# A nanobody against the phenylalanine loop of a DUF6876 protein

A phenylalanine, set beside a histidine in a surface loop, marks the binding site on the target, a DUF6876 domain-containing protein from Gammaproteobacteria. Nearby, a helical surface presents both aromatic and acidic side chains. All structures here are computed, as is every verdict on whether binding rises, falls or holds; nothing is measured.

Target sequence: MQTQLPDRRQLVSELADFCGTNCWYQHHFVKAMTYTDGVKYFADRTGSFWLIDVVATEFFQLLADQPFLSIIIKSDGNSCEIIVTDCNDNPLTVKQLSFTTMPEGEWKFYLTDDVLLLPSEY

Starting nanobody: QVQLVESGGGLVQAGGSLRLSCAASGYTDGITMMGWYRQAPGKERELVAGIISIVDTTYYADSVKGRFTISRDNAKNTVYLQMNSLKPEDTAVYYCAARVSGYRTSLYWGQGTQVTVSS

Computed backbone of the complex, before any changes:
């Protein structure tokens, strides 16, 4: 049961309203990782809970050596590139996926203190 | 809706092996994860193993690493759990689980299959 993807401009505006979080949601595989109200909202709107799974299983462990990670997703609407950087924009890993539910555009998340969050929530 | 049907459970002696199967049917396009959880009496349901299909990554609980292997057929609709060197502690109901790429935080669950390991 697919939901129509939101307009990019509308979604960007909605995400900007998340300035912090009331709840921390525990990942069901990697229970040490949580995510914020804003991340949950993004995943609900775009059908991208799969992204939270990817972060938890592929990138979360990088926090052992890095206190702060940026996660950048460049989507063309059908496929995407996920780029993980340290706090100085040095690339640590890049993943190419032939799959995405995310709207066309560039989408950014932070992973720090065991929490996946929106930049506006930082 | 996705429907998950487990098979392959049973009674086995310690040190033995079983292979569990989980077939997914219904709306299976968009499955992004399939996996196995287990629940022993009086305990919380716990992850055993999972496959994140879109990155082709497997994940295992520490208690089963090296003994259990999760795998998936080419059709991506069936996952298997090969359980070797079974211990009485592995006795539980084993549940297949799946995430669909849609708009839910919760997993879809099968009805479970009993695995009993006797000493």
């Amino acid at each position: 049961m697919q939901t129509q993807l939101p307009d990019r401009r509308q979604l960007v505006s909605e995400l900007a309203d998340f300035c912090g979080t009331n709840c921390w949601y525990q990942h069901h595989f990697v229970k040490a990782m949580t995510y914020t109200d804003g991340v949950k909202y993004f995943a609900d709107r775009t059908g991208s809970f799969w992204l939270i799974d990817v972060v938890a299983t592929e990138f979360f462990q990088l926090l052992a050596d890095q206190p702060f990670l940026s996660i950048i997703i460049k989507s063309d609407g059908n496929s995407c590139e996920i780029i993980v950087t340290d706090c100085n924009d040095n690339p640590l890993t890049v993943k190419q996926l032939s799959f995405t539910t995310m709207p066309e555009g560039e989408w950014k998340f932070y992973l720090t203190d065991d929490v996946l969050l929106l930049p506006s929530e930082y | 809706q996705v429907q998950l049907v487990e098979s392959g459970g049973g009674l086995v002696q310690a040190g033995g092996s079983l292979r569990l199967s989980c077939a997914a049917s219904g709306y299976t396009d968009g499955i992004t994860m399939m996996g196995w959880y287990r629940q022993a009496p009086g305990k919380e349901r716990e992850l055993v193993a999972g496959i994140i299909s879109i990155v082709d990554t497997t994940y295992y609980a520490d208690s089963v690493k090296g003994r259990f292997t999760i795998s998936r057929d080419n059709a991506k609709n069936t996952v298997y759990l090969q359980m070797n060197s079974l211990k009485p502690e592995d006795t539980a109901v084993y549940y297949c689980a799946a995430r669909v790429s849609g708009y839910r935080t919760s997993l879809y669950w099968g009805q479970g299959t009993q695995v009993t390991v006797s000493s």

Residues are numbered sequentially along each chain, without an antibody scheme. Initially, binder M33, Y37, L47 and I52 surround that phenylalanine, target F29, while CDR2 and CDR3 extend over the helical surface. Each variant is made from, and compared with, the best design so far, called the baseline.

## The helical surface and the F29 loop

With I54S+R99S, predicted binding is far weaker. In the baseline, CDR2 residue I54 rests against target W50, V54 and F99, while CDR3 residue R99 forms a salt bridge with target D53 and a hydrogen bond to H28. Serine is probably too small for either role, but the variant cannot be placed reliably, and the two effects are not separable.

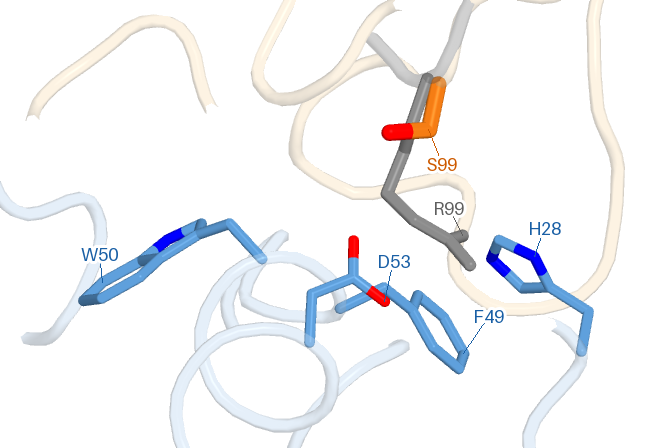
R99S, laid onto the earlier pose, is shown with the old side chain gray, the new one orange and target H28, F49, W50 and D53 blue. In every panel, a dashed line is a polar contact in that particular model; only those that persist from model to model count as bonds in the text.

The CDR1 pair T32S+M33I is favored by the calculation and becomes the baseline. S32 gives up the threonine's contacts with target W50 and F99, whereas I33 touches target H28 as well as the F29 that methionine reached. The branched side chain may fit this loop better, although neither replacement is tested alone.

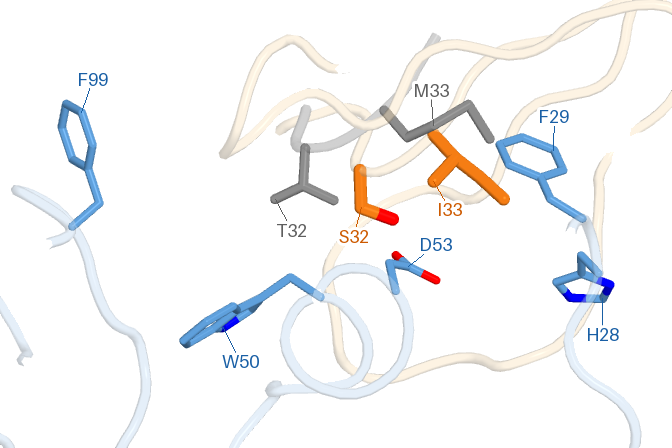
T32S+M33I is shown with target H28, F29, W50, D53 and F99.

I51V, in CDR2, leaves predicted affinity about the same and is not kept. Either side chain only grazes target F29, so the missing methyl group presumably matters little.

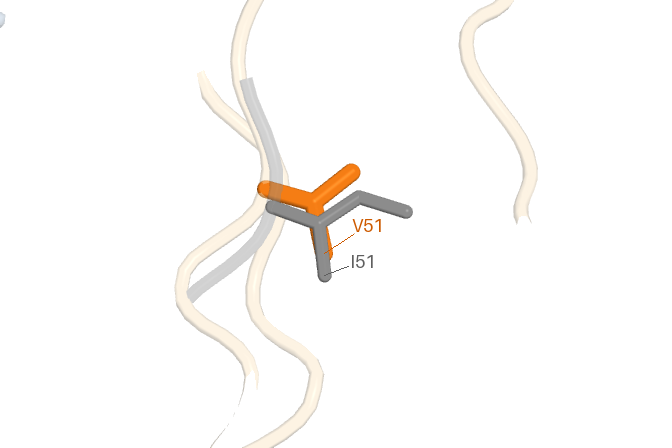
I51V is shown, with no target residue near enough to draw.

The modelled interaction gets weaker with I52L+Y59F. Binder residue 52 keeps target D53 but exchanges F29 and T57 for V54. Binder residue 59, now without its hydroxyl, keeps target F29 and trades V30 for T57. Leucine's different branching may fit poorly beside F29, though the lost hydroxyl could also contribute.

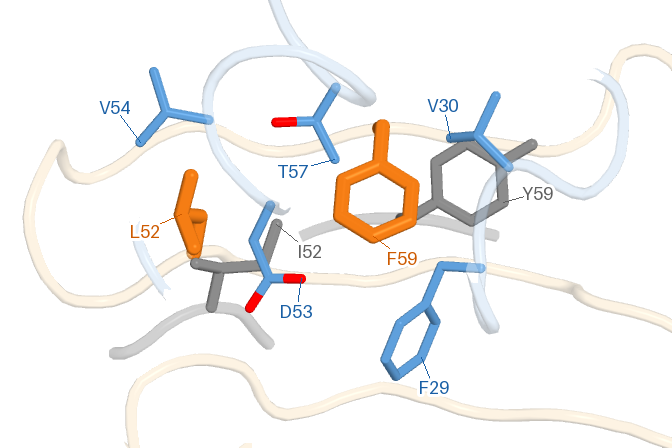
I52L+Y59F is shown with target F29, V30, D53, V54 and T57.

## The rim of the interface

Predicted affinity is higher with R104E, which is carried forward. This CDR3 position only brushes target F49 before and after the charge reversal, but neighboring binder T105 gains a hydrogen bond to target Y35. The benefit may be indirect, arising through loop geometry or electrostatics.

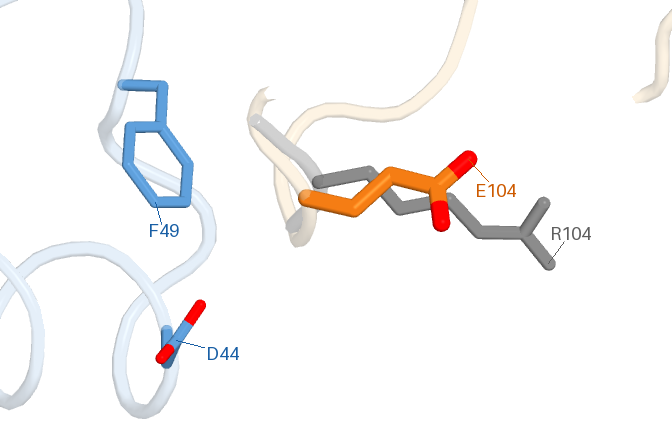
R104E is shown with target D44 and F49.

I51L makes no appreciable difference to predicted binding, and the baseline stands. Leucine, like isoleucine and valine, lies at the margin of target F29, suggesting that the interface hardly distinguishes among these aliphatic side chains.

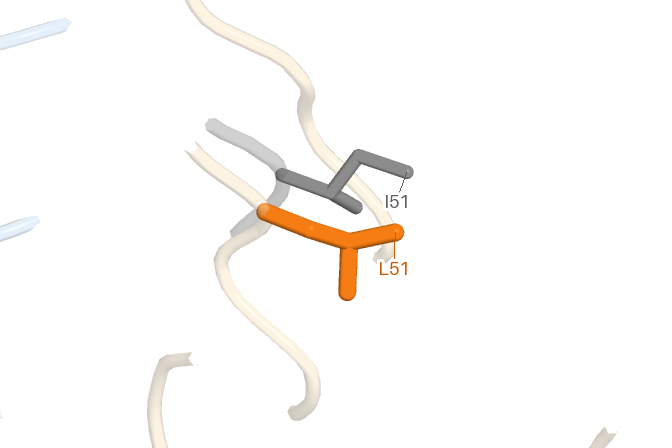
I51L is shown, with no target residue within drawing distance.

## Contacts with the target's aromatic rings

I33W+T105V is disfavored by the calculation. Tryptophan still meets target H28 and F29, but binder I52 loses its own contact with F29. Valine preserves the contact of binder T105 with target F49, yet lacks its hydroxyl, and the hydrogen bonds to target H28 and Y35 disappear. Both crowding and lost polar bonding are plausible causes.

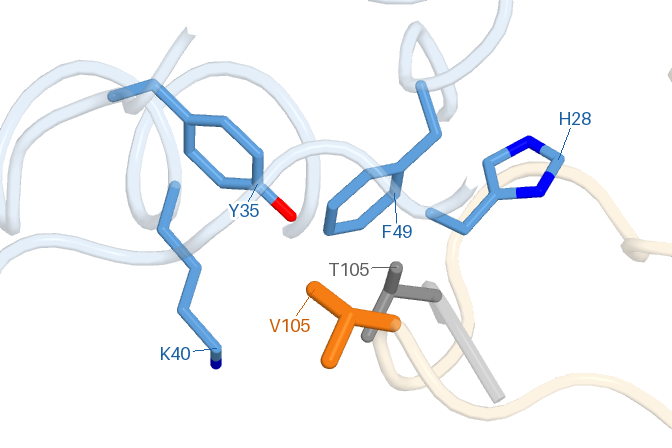
T105V is shown with target H28, Y35, K40 and F49.

With I54L+S101G, predicted binding is stronger, and both replacements join the baseline. L54 lies against target W50 and F99 just as isoleucine did, and CDR3 position 101 has no persistent contact in either form. The contacts do not explain the gain.

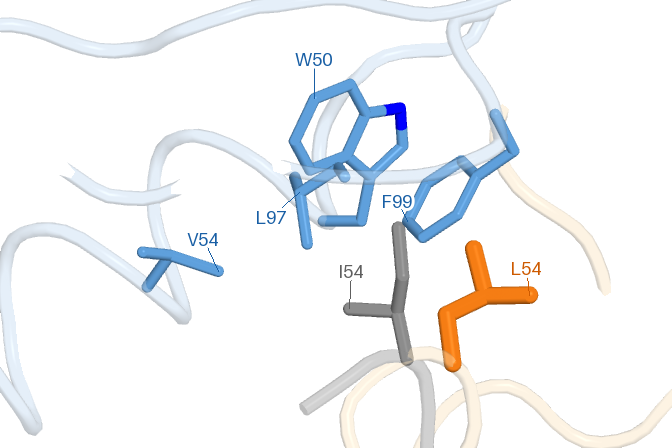
I54L is shown with target W50, V54, L97 and F99.

On its own, I33W makes predicted affinity far lower. The indole retains target H28 and F29, but binder I52 again parts from F29, and binder T105 loses its backbone hydrogen bond to H28. The large ring appears to occupy this site at its neighbors' expense, despite a new hydrogen bond from binder Y37 to target H28.

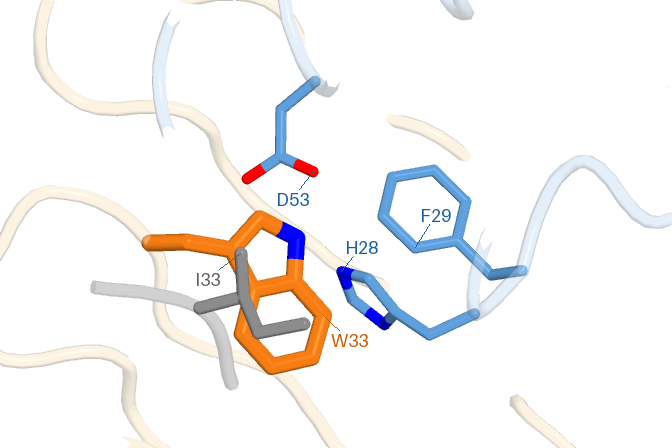
I33W is shown with target H28, F29 and D53.

The modelled interaction gets much weaker with I52P. Isoleucine spans target F29, D53 and T57, linking loop and helix, whereas proline reaches only T57. Binder I33 also loses target H28. Proline's ring restricts the backbone and removes its amide hydrogen, so it may distort CDR2 as well as shorten its reach.

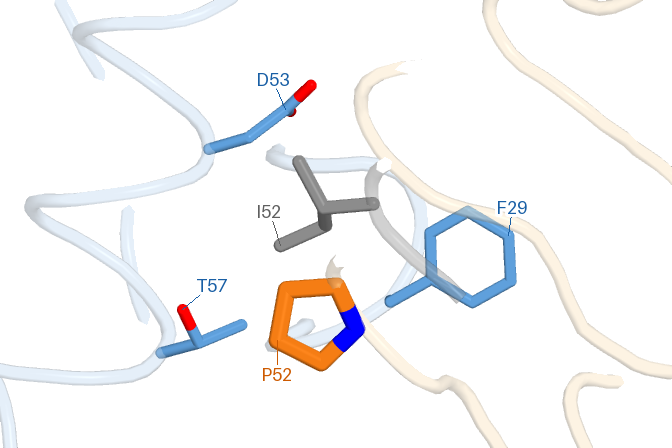
I52P is shown with target F29, D53 and T57.

## CDR3 and the surface around target G47

I52V+G102K gives higher predicted affinity and is adopted. Valine relinquishes target T57 but holds D53 and, unlike leucine or proline, F29. Where glycine only skimmed target A43 and G47 to F49, K102 lies against G47 and donates a hydrogen bond to target Q2. The lysine's reach is a plausible source of the gain, but its effect is not isolated.

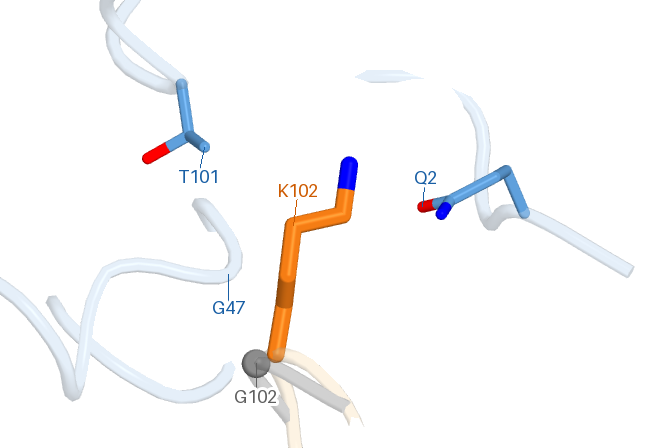
G102K is shown with target Q2, G47 and T101.

Predicted binding is far weaker for Y103V+L107F. Binder Y103 covers target D44 and G47, which the short valine no longer reaches. F107 keeps the leucine's contact with target H28 and adds F29, while binder I33 loses H28. The pair may thus empty one part of the interface while crowding another.

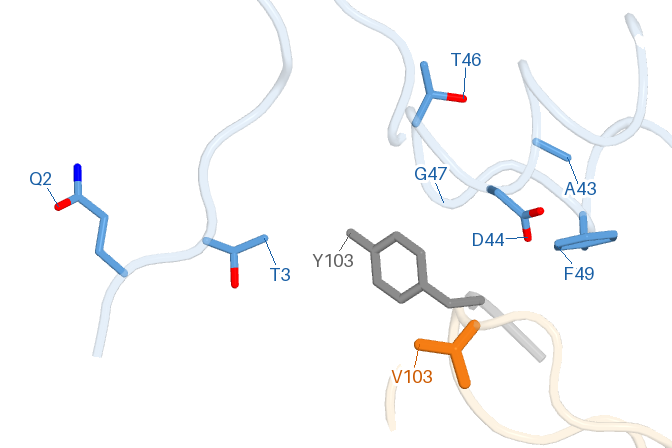
Y103V is shown with nearby target residues, including D44, G47 and F49.

The calculation strongly disfavors K102Y+L107N. Y102 abandons target Q2 and G47 for W50 and F99, and its backbone bonds to that of target F49. Polar N107 scarcely reaches target H28, against which leucine rested, and binder I33 loses H28 too. The new aromatic contacts apparently cannot offset these losses.

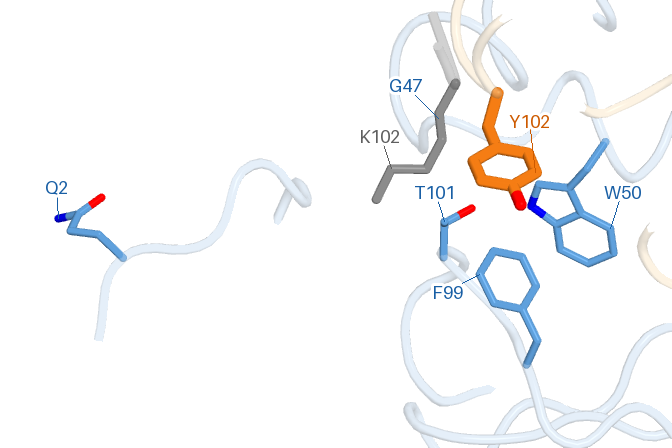
K102Y is shown with target Q2, G47, W50, F99 and T101.

For L54G+Y103G, predicted affinity is far lower. Neither glycine maintains contact, so target W50 and F99 lose the leucine, and D44 and G47 lose the tyrosine. Binder K102 also leaves G47. Reduced burial and more flexible loops probably both contribute, in unknown shares.

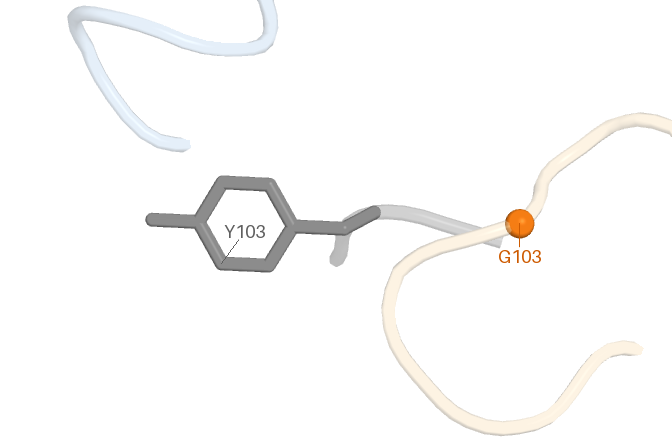
Y103G is shown with the old binder laid onto the new pose and no target residue close enough to draw.

## The acidic residues and the flanks of the loop

Y59F+R99K weakens the modelled interaction. Lysine preserves the salt bridge to target D53 and also touches H27, H28 and F29, while F59 trades target V30 for E58. The pose shifts, and both binder I33 and Y37 lose their hold on target H28. Conserving ring and charge seems insufficient to conserve the geometry.

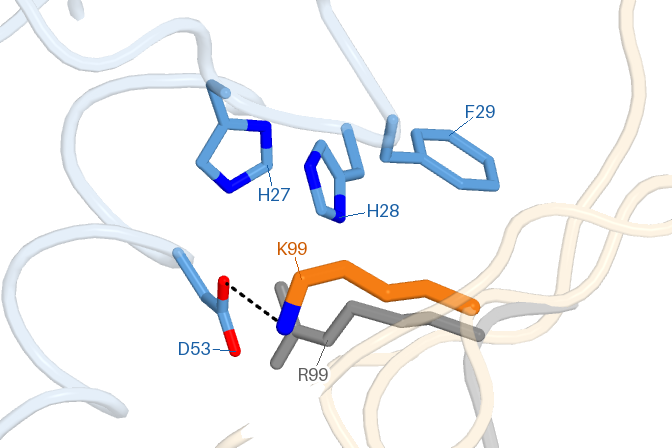
R99K is shown with target H27, H28, F29 and D53, the old binder laid onto the new pose.

T57L+L107R is heavily disfavored by the calculation. Leucine cannot make the hydrogen bond from binder T57 to target E58, and arginine puts a long, charged side chain where binder L107 met target H28. No dependable arrangement of the complex emerges, so these explanations rest on the baseline contacts.

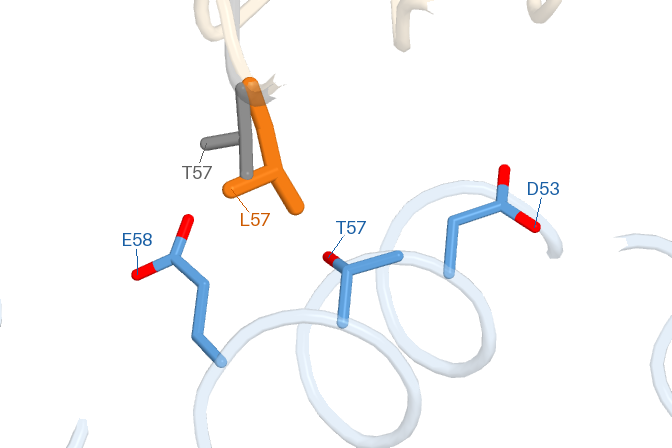
T57L, laid onto the earlier pose, is shown with target D53, T57 and E58.

With Y59N+L107S, predicted binding is much weaker. N59 still touches target F29 and bonds to its backbone, but lacks the tyrosine's contacts with target V30 and T57. S107 leaves target H28, as do binder I33 and Y37. Small polar residues seem to cover this loop poorly, although position 107 is never changed alone.

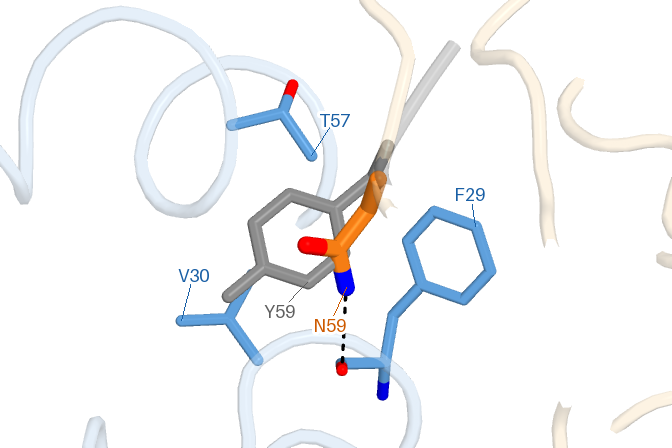
Y59N is shown with target F29, V30 and T57.

## The interface as a whole

The best design carries T32S+M33I+I52V+I54L+S101G+G102K+R104E. Its predicted binding is far stronger than that of the starting nanobody, and its interface is modelled with confidence.

Final sequence: QVQLVESGGGLVQAGGSLRLSCAASGYTDGISIMGWYRQAPGKERELVAGIVSLVDTTYYADSVKGRFTISRDNAKNTVYLQMNSLKPEDTAVYYCAARVGKYETSLYWGQGTQVTVSS

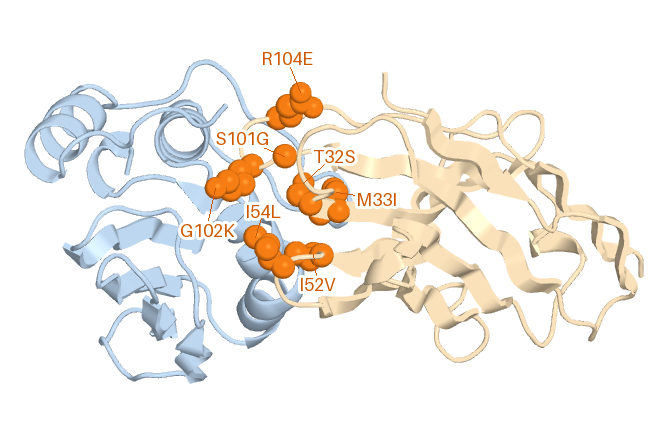
The final complex is shown with the target pale blue, the binder pale orange and the side chains that differ from the start as orange spheres.

The predictions favor moderately sized hydrophobic side chains around target H28 and F29: isoleucine at binder position 33, valine or isoleucine at 52 and leucine at 107, supported by Y37, L47 and Y59. They also favor an aliphatic residue at binder position 54 against target W50 and F99.

Around this core, the preferred design pairs binder R99 with target D53, binder T57 with target E58 and binder T105 with target H28 and F49. Binder K102 and Y103 extend the interface to target Q2, D44 and G47, and glutamate is preferred to arginine at 104.

The clearest things to avoid are tryptophan at 33 and proline at 52, each disfavored alone. Paired replacements also argue, less specifically, against shrinking 54 or 103 and against replacing Y59, R99 or L107.